Nanobody design against a bacterial tRNA-binding domain-containing protein

The surface covered by this nanobody is a patch of beta strands and neighbouring loops, including the N-terminus, on a bacterial tRNA-binding domain-containing protein. It mixes nonpolar side chains with polar and acidic ones. Every structure and binding outcome described here was computationally predicted, and none was measured.

Target sequence: MTYAVEVVFEIDRNGYDEAATLVAGDVGGHEFPNSGKEFIEVVNGDASPINVTIITPGLVDGQAIGDRVVVVPATDRTKIGPFPPEKYNNANGMVQFDLSAITSVTLGVFSY

Starting nanobody: QVQLVETGGGLVQAGGSLRLSCAASGSTLSILRVGWFRQAPGKEREFVATIYWNTDVTYYADSVKGRFTISRDNGKNMVYLQMHSLKPEDTAIYYCAARLRDSTRGRLDFDYWGQGTQVTVSS

Folding the sequences together gives this model.
């Protein structure tokens, strides 16, 4: 399984159609190119909460702490960010995140 | 570099239980996830279970849910696979694998692999 590459939608003066931009959660996880201005919106349509795990490729002060786990409550949505590139970008300039479940989960990646 | 050593394989009767251990050494602070995979003769290697090194988040293949439990011991650099209600179709070489934090690999595509341990379930 590979990470699904997400298109970053830039919000401009004309707005954007959120319903047309969200994609289904993928069991393989998601990734996006990150400059530090991006955020994720995760919409959880399921009756159970889910975890979104944002991968931190580097060590924080020489310690293996800093994994960012965000709970998206049942029947709710959460915006997640920012992602400083020096902390969250892998060698390809991508931020990767995993979902603990994908049933009735949609998401999108946006920037200003 | 990460080194992984599996132990605990063996012969067990159907319906029995077995616990596999994976000892990690080397650059263990770089580990994001540890997983168990298995390969039966003539089949492709298949995912079994994974656990994050620093959190309690787990993920299981459907074929083992409710029967297998993955766990970790933070102080010993150990990951375990507790197997219950074993079936002949669980017979395989079981591999421990580690995915690094800075890897660009896919979610279930791992960077370092152990040598494997044989599990044989007799009827």
């Amino acid at each position: 399984m590979t990470y699904a590459v997400e298109v970053v939608f830039e919000i401009d003066r004309n707005g954007y159609d959120e319903a047309a931009t969200l994609v289904a959660g993928d069991v393989g996880g998601h990734e996006f190119p990150n400059s530090g201005k991006e955020f994720i919106e995760v919409v959880n349509g399921d009756a159970s909460p889910i975890n979104v795990t944002i991968i931190t490729p580097g060590l924080v002060d020489g310690q293996a702490i800093g994994d960012r786990v965000v709970v998206v409550p049942a029947t709710d949505r959460t915006k997640i960010g920012p992602f400083p590139p020096e902390k969250y970008n892998n060698a390809n300039g991508m931020v990767q995140f995993d979902l603990s479940a994908i049933t009735s989960v949609t998401l999108g990646v946006f920037s200003y | 570099q990460v080194q992984l050593v599996e132990t605990g394989g063996g012969l067990v009767q159907a319906g029995g239980s077995l616990r596999l251990s994976c000892a990690a050494s080397g650059s263990t602070l770089s580990i994001l996830r540890v997983g168990w995979f298995r390969q039966a003769p003539g089949k492709e290697r298949e995912f079994v279970a994974t656990i994050y090194w620093n959190t309690d988040v787990t993920y299981y293949a459907d074929s083992v849910k409710g029967r297998f439990t993955i766990s970790r011991d933070n102080g010993k650099n150990m990951v375990y696979l507790q197997m219950h209600s074993l079936k002949p179709e669980d017979t395989a070489i079981y591999y421990c694998a580690a995915r690094l934090r800075d890897s660009t690999r896919g979610r279930l595509d791992f960077d370092y692999w152990g040598q494997g341990t044989q599990v044989t379930v007799s009827s």

Residues are numbered sequentially along each chain, not by an antibody scheme. Each round changed the nanobody's binding loops (CDRs) and was compared with the current lead, initially the starting design.

1. Asp102Gly + Arg105Tyr, both in CDR3, weakened predicted binding. The pair removed two opposite charges, adding a flexible glycine and an aromatic ring. Neither the starting design nor the variant could be placed reliably on the target, so there were no contacts to explain the difference. The starting design remained the current lead.

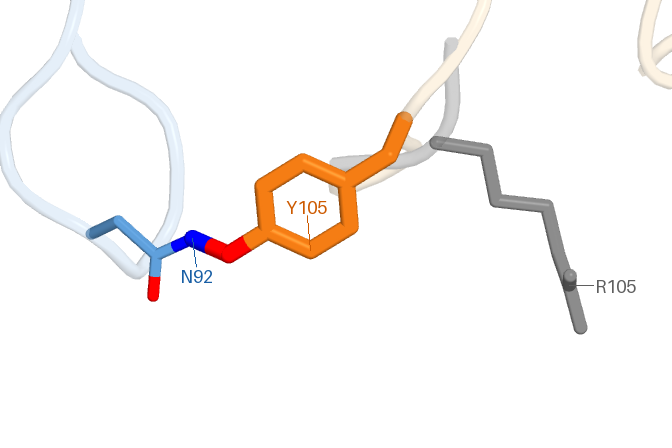
Binder change Arg105Tyr near target Asn92, with the old side chain gray, the new one orange and target residues blue, as in all the close-ups. Here and below, any dashes link polar atoms that lie close in one sampled model; the text goes by what most predictions agree on, which may be fewer bonds.

2. Tyr52Phe + Thr55Val, in CDR2, was predicted to bind more tightly, and both changes were kept. A defined binding mode emerged, with binder Phe52 against Thr53 and Asp98 on the target's strands and binder Val55 against target Val69. Each change removed a hydroxyl while roughly preserving shape, which plausibly made the loop cheaper to bury against these residues. Since they came together, neither could be credited alone.

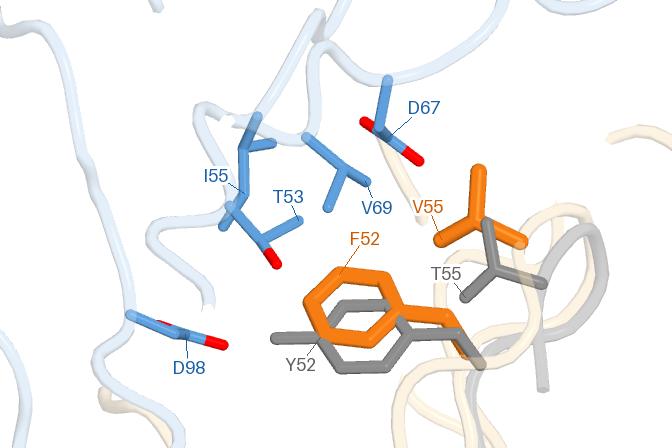
Binder changes Tyr52Phe + Thr55Val with target Thr53, Ile55, Asp67, Val69 and Asp98.

3. Val57Pro, also in CDR2, strengthened predicted binding and joined the current lead. The valine had rested on target Val69; the proline kept that contact and reached target Asn51 as well. Its ring may have fitted the strand surface better, and because proline restricts backbone rotation, it may also have steadied the loop.

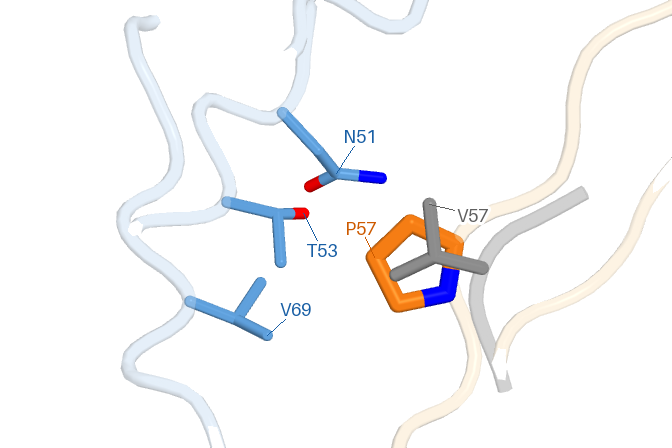
Binder change Val57Pro with target Asn51, Thr53 and Val69.

4. Leu32Thr + Leu108Asn was expected to hurt badly and was dropped. In the current lead, Leu32 of CDR1 lay against target Ile55, and Leu108 of CDR3 against target Met1. With polar residues at both positions, the nanobody had no dependable placement. Loss of hydrophobic packing was the likely cause, although the two changes could not be separated.

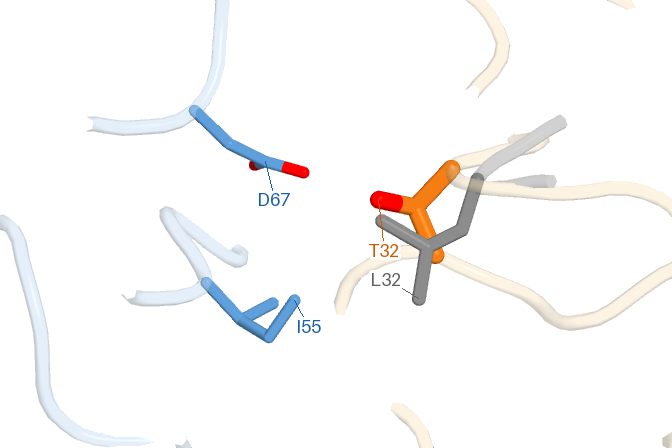
Binder change Leu32Thr with target Ile55 and Asp67.

5. Thr104Ser, in CDR3, left predicted binding about the same and was not adopted. Threonine and serine both only grazed target Asn92, suggesting that the extra methyl group did little. Elsewhere, binder Arg101 lost its packing against target Pro57, at no evident net cost.

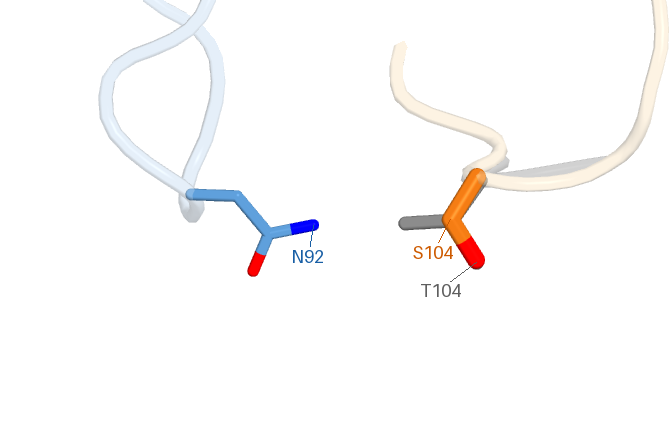
Binder change Thr104Ser near target Asn92.

6. With Tyr59Gly + Thr104Ser, predicted binding was far weaker, and the current lead stood. Binder Tyr59, in CDR2, had covered target Val27, and the variant could not be positioned with confidence. Because the serine alone had been neutral, the glycine was the probable cause in this background, perhaps through losing the ring's contact or loosening the backbone.

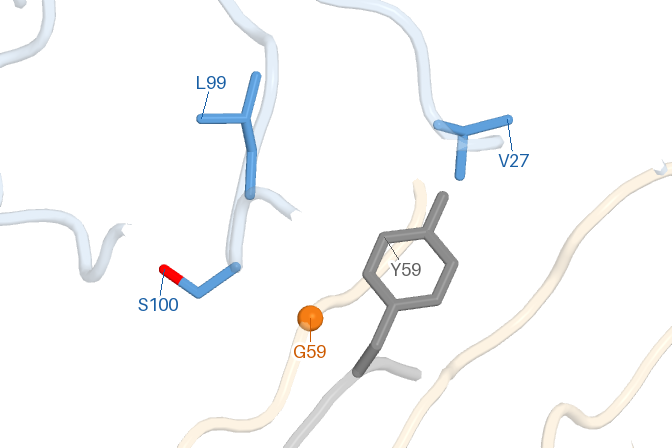
Binder change Tyr59Gly with target Val27, Leu99 and Ser100.

7. Tyr59Gly + Arg105Tyr was predicted to bind much more weakly and was discarded. It removed the same ring from target Val27 and replaced a CDR3 arginine that only brushed target Tyr3. Again no reliable complex emerged. The glycine shared with round 6 was the natural suspect, though the new tyrosine could have contributed.

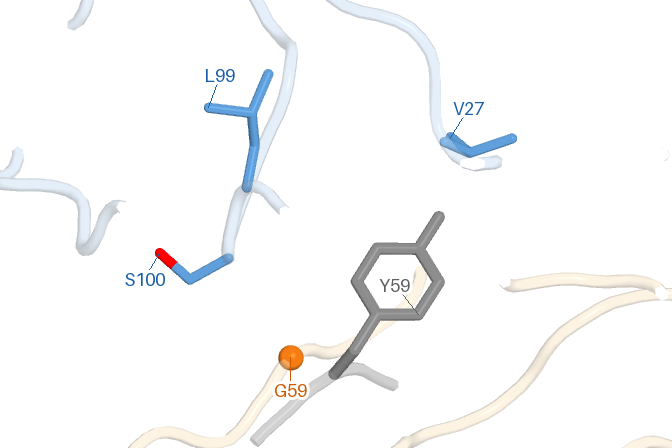
Binder change Tyr59Gly beside target Val27, Leu99 and Ser100.

8. Asp102Glu + Asp109Ile, both in CDR3, made predicted binding far weaker, so neither was kept. Binder Asp102 had made only glancing contact with target Pro57, whereas binder Asp109 had hydrogen-bonded to the backbone of target Met1. An isoleucine side chain cannot form that bond, which may be why the binding mode became uncertain. The longer glutamate could also have been a poor fit.

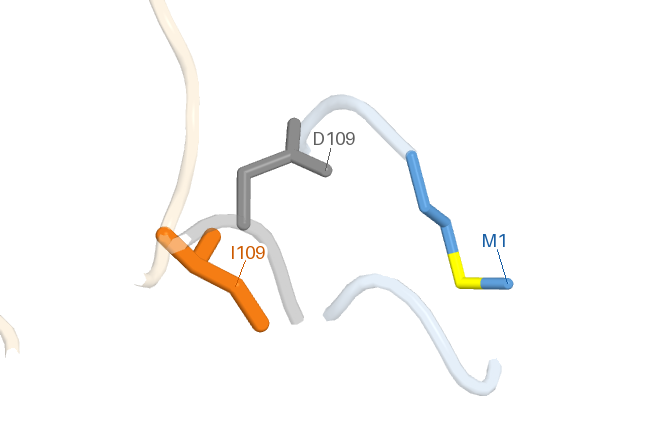
Binder change Asp109Ile near target Met1, with the variant laid onto the earlier design's pose.

9. Arg33Thr + Thr104Ser was expected to help, and this variant became the current lead. Binder Arg33, in CDR1, had formed a hydrogen bond to target Tyr3 and a salt bridge with target Asp98, yet neither new residue held a steady target contact. Instead, Arg99 of CDR3 now packed against target Tyr3 and hydrogen-bonded to it. Given the neutral serine in round 5, the gain probably came from shortening residue 33, which may have made room for the other arginine. A residue with attractive contacts can still be worth replacing.

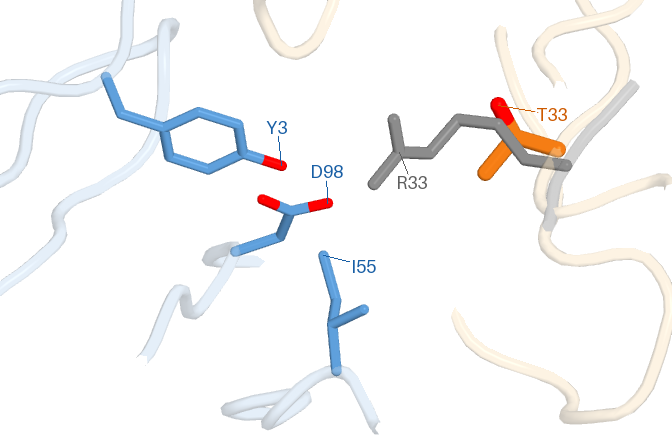
Binder change Arg33Thr with target Tyr3, Ile55 and Asp98.

10. Pro57Val + Arg105Leu gave weaker predicted binding and was set aside. Valine at binder position 57 still met target Val69 but lost target Asn51, undoing the contact gained in round 3. Leucine at 105, like the arginine before it, only skimmed target Tyr3. Losing the proline was therefore the simpler explanation, though an effect of the leucine could not be excluded.

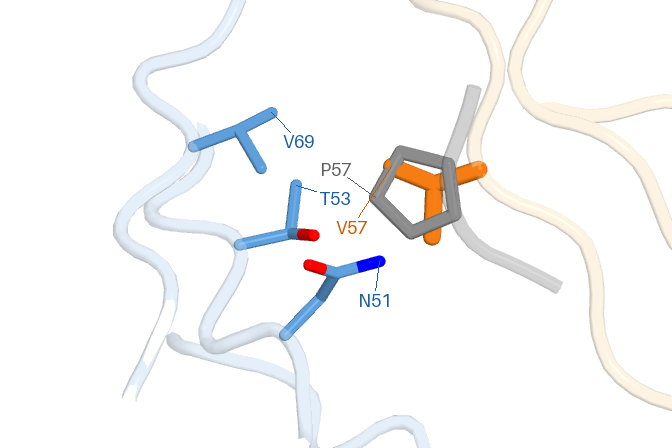
Binder change Pro57Val with target Asn51, Thr53 and Val69.

11. Tyr59Asn + Arg107Phe was predicted to bind far more weakly and was not carried forward. Binder Tyr59 had been lying against target Val27, Ser100 and Ala101. Arg107 of CDR3 had packed against target Tyr3, Gly28 and Asp98, formed a salt bridge with that aspartate, and hydrogen-bonded to the backbone of target Val27 and Leu99. Phenylalanine has neither the charge nor the side-chain donors for such a site. That could explain why no clear binding mode remained, although the tyrosine was lost at the same time.

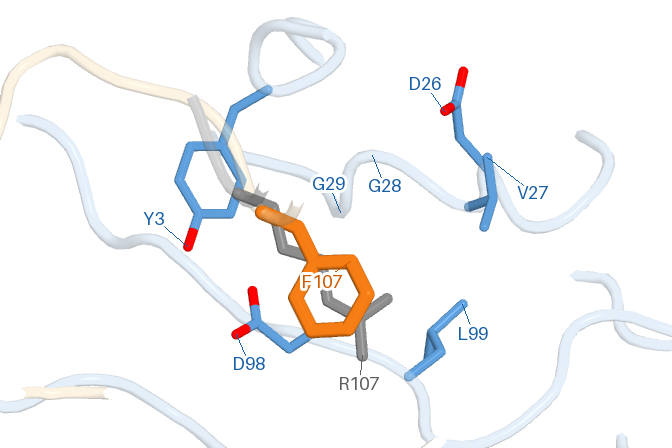
Binder change Arg107Phe with target Tyr3, Val27, Gly28, Asp98 and Leu99.

12. Phe52Tyr + Leu108Tyr was expected to hurt greatly, leaving the current lead in place. Binder Tyr52 kept its packing on target Thr53 and Asp98 and added a hydrogen bond to the aspartate. Binder Tyr108 settled against target Val27, where leucine had only brushed that residue and Met1. Binder Arg99 gained a salt bridge to target Asp98, and binder Gly106 a backbone hydrogen bond to target Met1. However, packing was lost between binder Tyr59 and target Val27, and from binder Arg99 and Arg107 to target Tyr3. The new polar bonds may not have repaid the cost of shedding water, but the contacts did not clearly explain so large a drop.

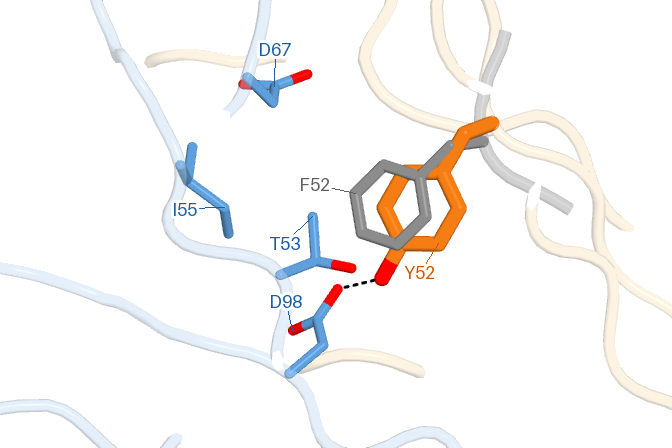
Binder change Phe52Tyr with target Thr53, Ile55, Asp67 and Asp98.

13. With Tyr59Gly + Asp102Gly, predicted binding was far stronger, and both changes were kept. Binder Gly59 gave up the tyrosine's packing and only grazed target Ser100, while position 102 stayed in marginal contact with target Pro57. The gains appeared elsewhere in CDR3: Arg99 formed a salt bridge with target Asp98, the Ser104 backbone hydrogen-bonded to target Gln96, and the Arg105 backbone paired with that of target Tyr3. Binder Arg99 and Arg107 stopped packing against that tyrosine, and Arg107 lost its salt bridge. The glycines may have let CDR3 reseat itself. This variant differed from that of round 6 only by Arg33Thr and Asp102Gly, so one or both apparently made Gly59 acceptable.

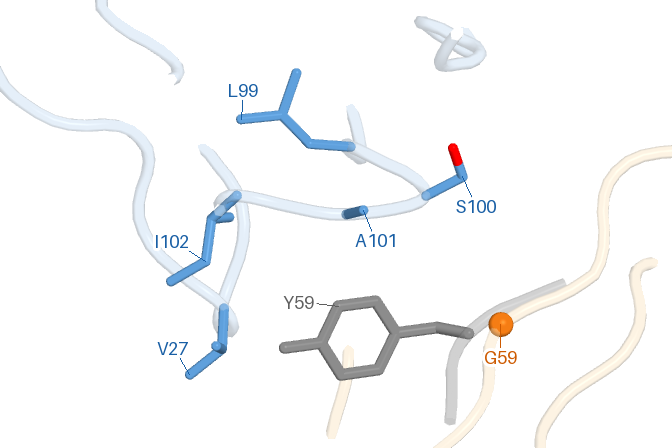
Binder change Tyr59Gly with target Val27, Leu99, Ser100, Ala101 and Ile102.

14. Leu32Ala + Gly59Asp sharply weakened predicted binding and was dropped. The variant had no trustworthy placement. Alanine was probably too short to replace binder Leu32 against target Ile55, and aspartate added negative charge near target Ser100, on an already acidic protein. Either could have been responsible.

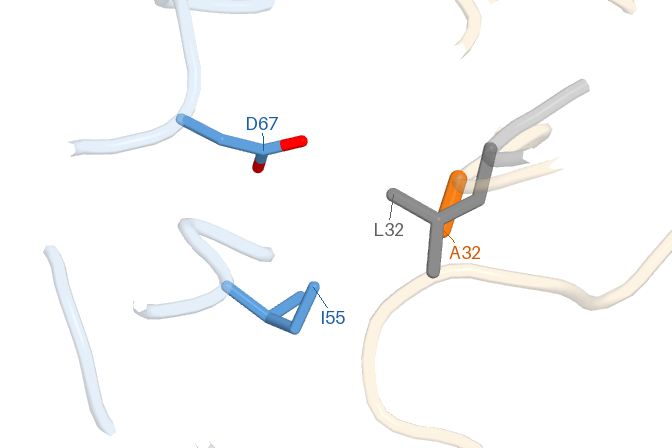
Binder change Leu32Ala with target Ile55 and Asp67.

15. Leu32Arg + Arg99Lys was predicted to bind much more weakly, and the current lead was retained. No convincing complex formed. Arginine put a charge where leucine had met target Ile55, while lysine lacked the broad guanidinium group that presumably let binder Arg99 engage target Tyr3 and Asp98 together. Every replacement of binder Leu32 had now accompanied a large predicted loss, though always alongside a second change.

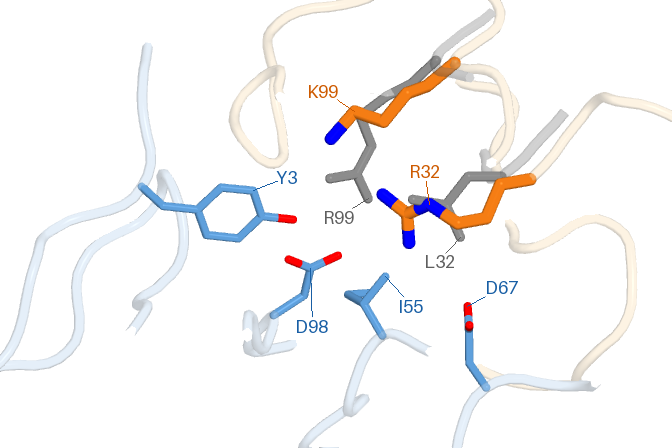
Binder changes Leu32Arg + Arg99Lys with target Tyr3, Ile55, Asp67 and Asp98.

16. Arg101Lys + Asp109Trp, in CDR3, was expected to hurt severely and was not kept. Binder Arg101 had hydrogen-bonded to the backbone of target Thr56, lain against target Pro57 and Ala64, and formed a salt bridge with target Asp67. Binder Asp109 by then only brushed target Met1. The variant's position on the target was unresolved. Lysine preserved the charge but perhaps not the reach or bonding geometry, and the bulky tryptophan may have been hard to accommodate.

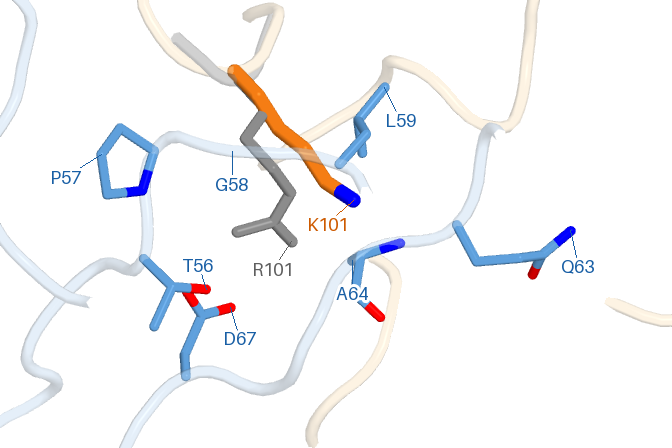
Binder change Arg101Lys with target Thr56, Pro57, Ala64 and Asp67, with the variant laid onto the earlier design's pose.

The best design overall came from round 13 and carried Arg33Thr + Tyr52Phe + Thr55Val + Val57Pro + Tyr59Gly + Asp102Gly + Thr104Ser. It was predicted to bind far more tightly than the start, with a confidently modelled interface.

Final nanobody: QVQLVETGGGLVQAGGSLRLSCAASGSTLSILTVGWFRQAPGKEREFVATIFWNVDPTGYADSVKGRFTISRDNGKNMVYLQMHSLKPEDTAIYYCAARLRGSSRGRLDFDYWGQGTQVTVSS

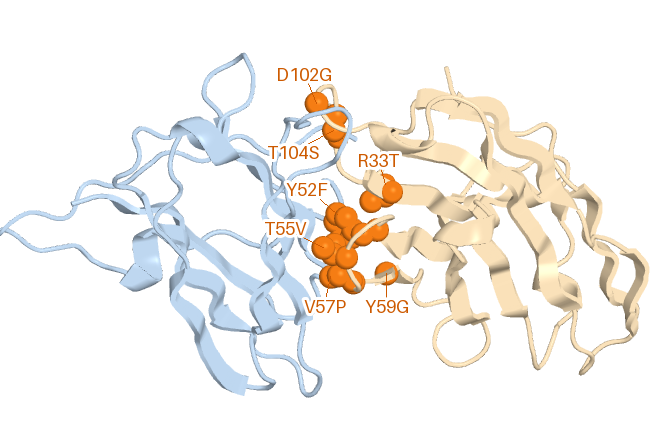
The whole final complex, with the target pale blue, the binder pale orange and the side chains that differ from the start as orange spheres.

Against this target, the predictions favored nonpolar side chains at the contact points of CDR1 and CDR2: Leu32 on target Ile55, Phe52 on target Thr53 and Asp98, Val55 on target Asp67 and Val69, and Pro57 on target Asn51 and Val69. In CDR3 they favored arginines that could make several kinds of contact. Binder Arg99 engaged target Tyr3 and Asp98, Arg101 linked target Asp67 to the loop around target Thr56, and Arg107 bonded to the target backbone at Val27, Gly28 and Leu99. Backbone hydrogen bonds from binder positions 104 and 105, with Leu108 against target Val27, completed the interface.

Small residues at binder positions 33, 59 and 102 were favored in combination, although glycine at 59 fared poorly in the earlier background. The predictions disfavored variants that made position 32 small or polar, removed Pro57, put tyrosines at both 52 and 108, or replaced Arg99, Arg101 or Arg107, even where lysine kept the charge. Variants with a bulky hydrophobic residue in place of Asp109 were disfavored too. Most of these warnings came from paired changes, so they apply more firmly to the combinations than to any single residue.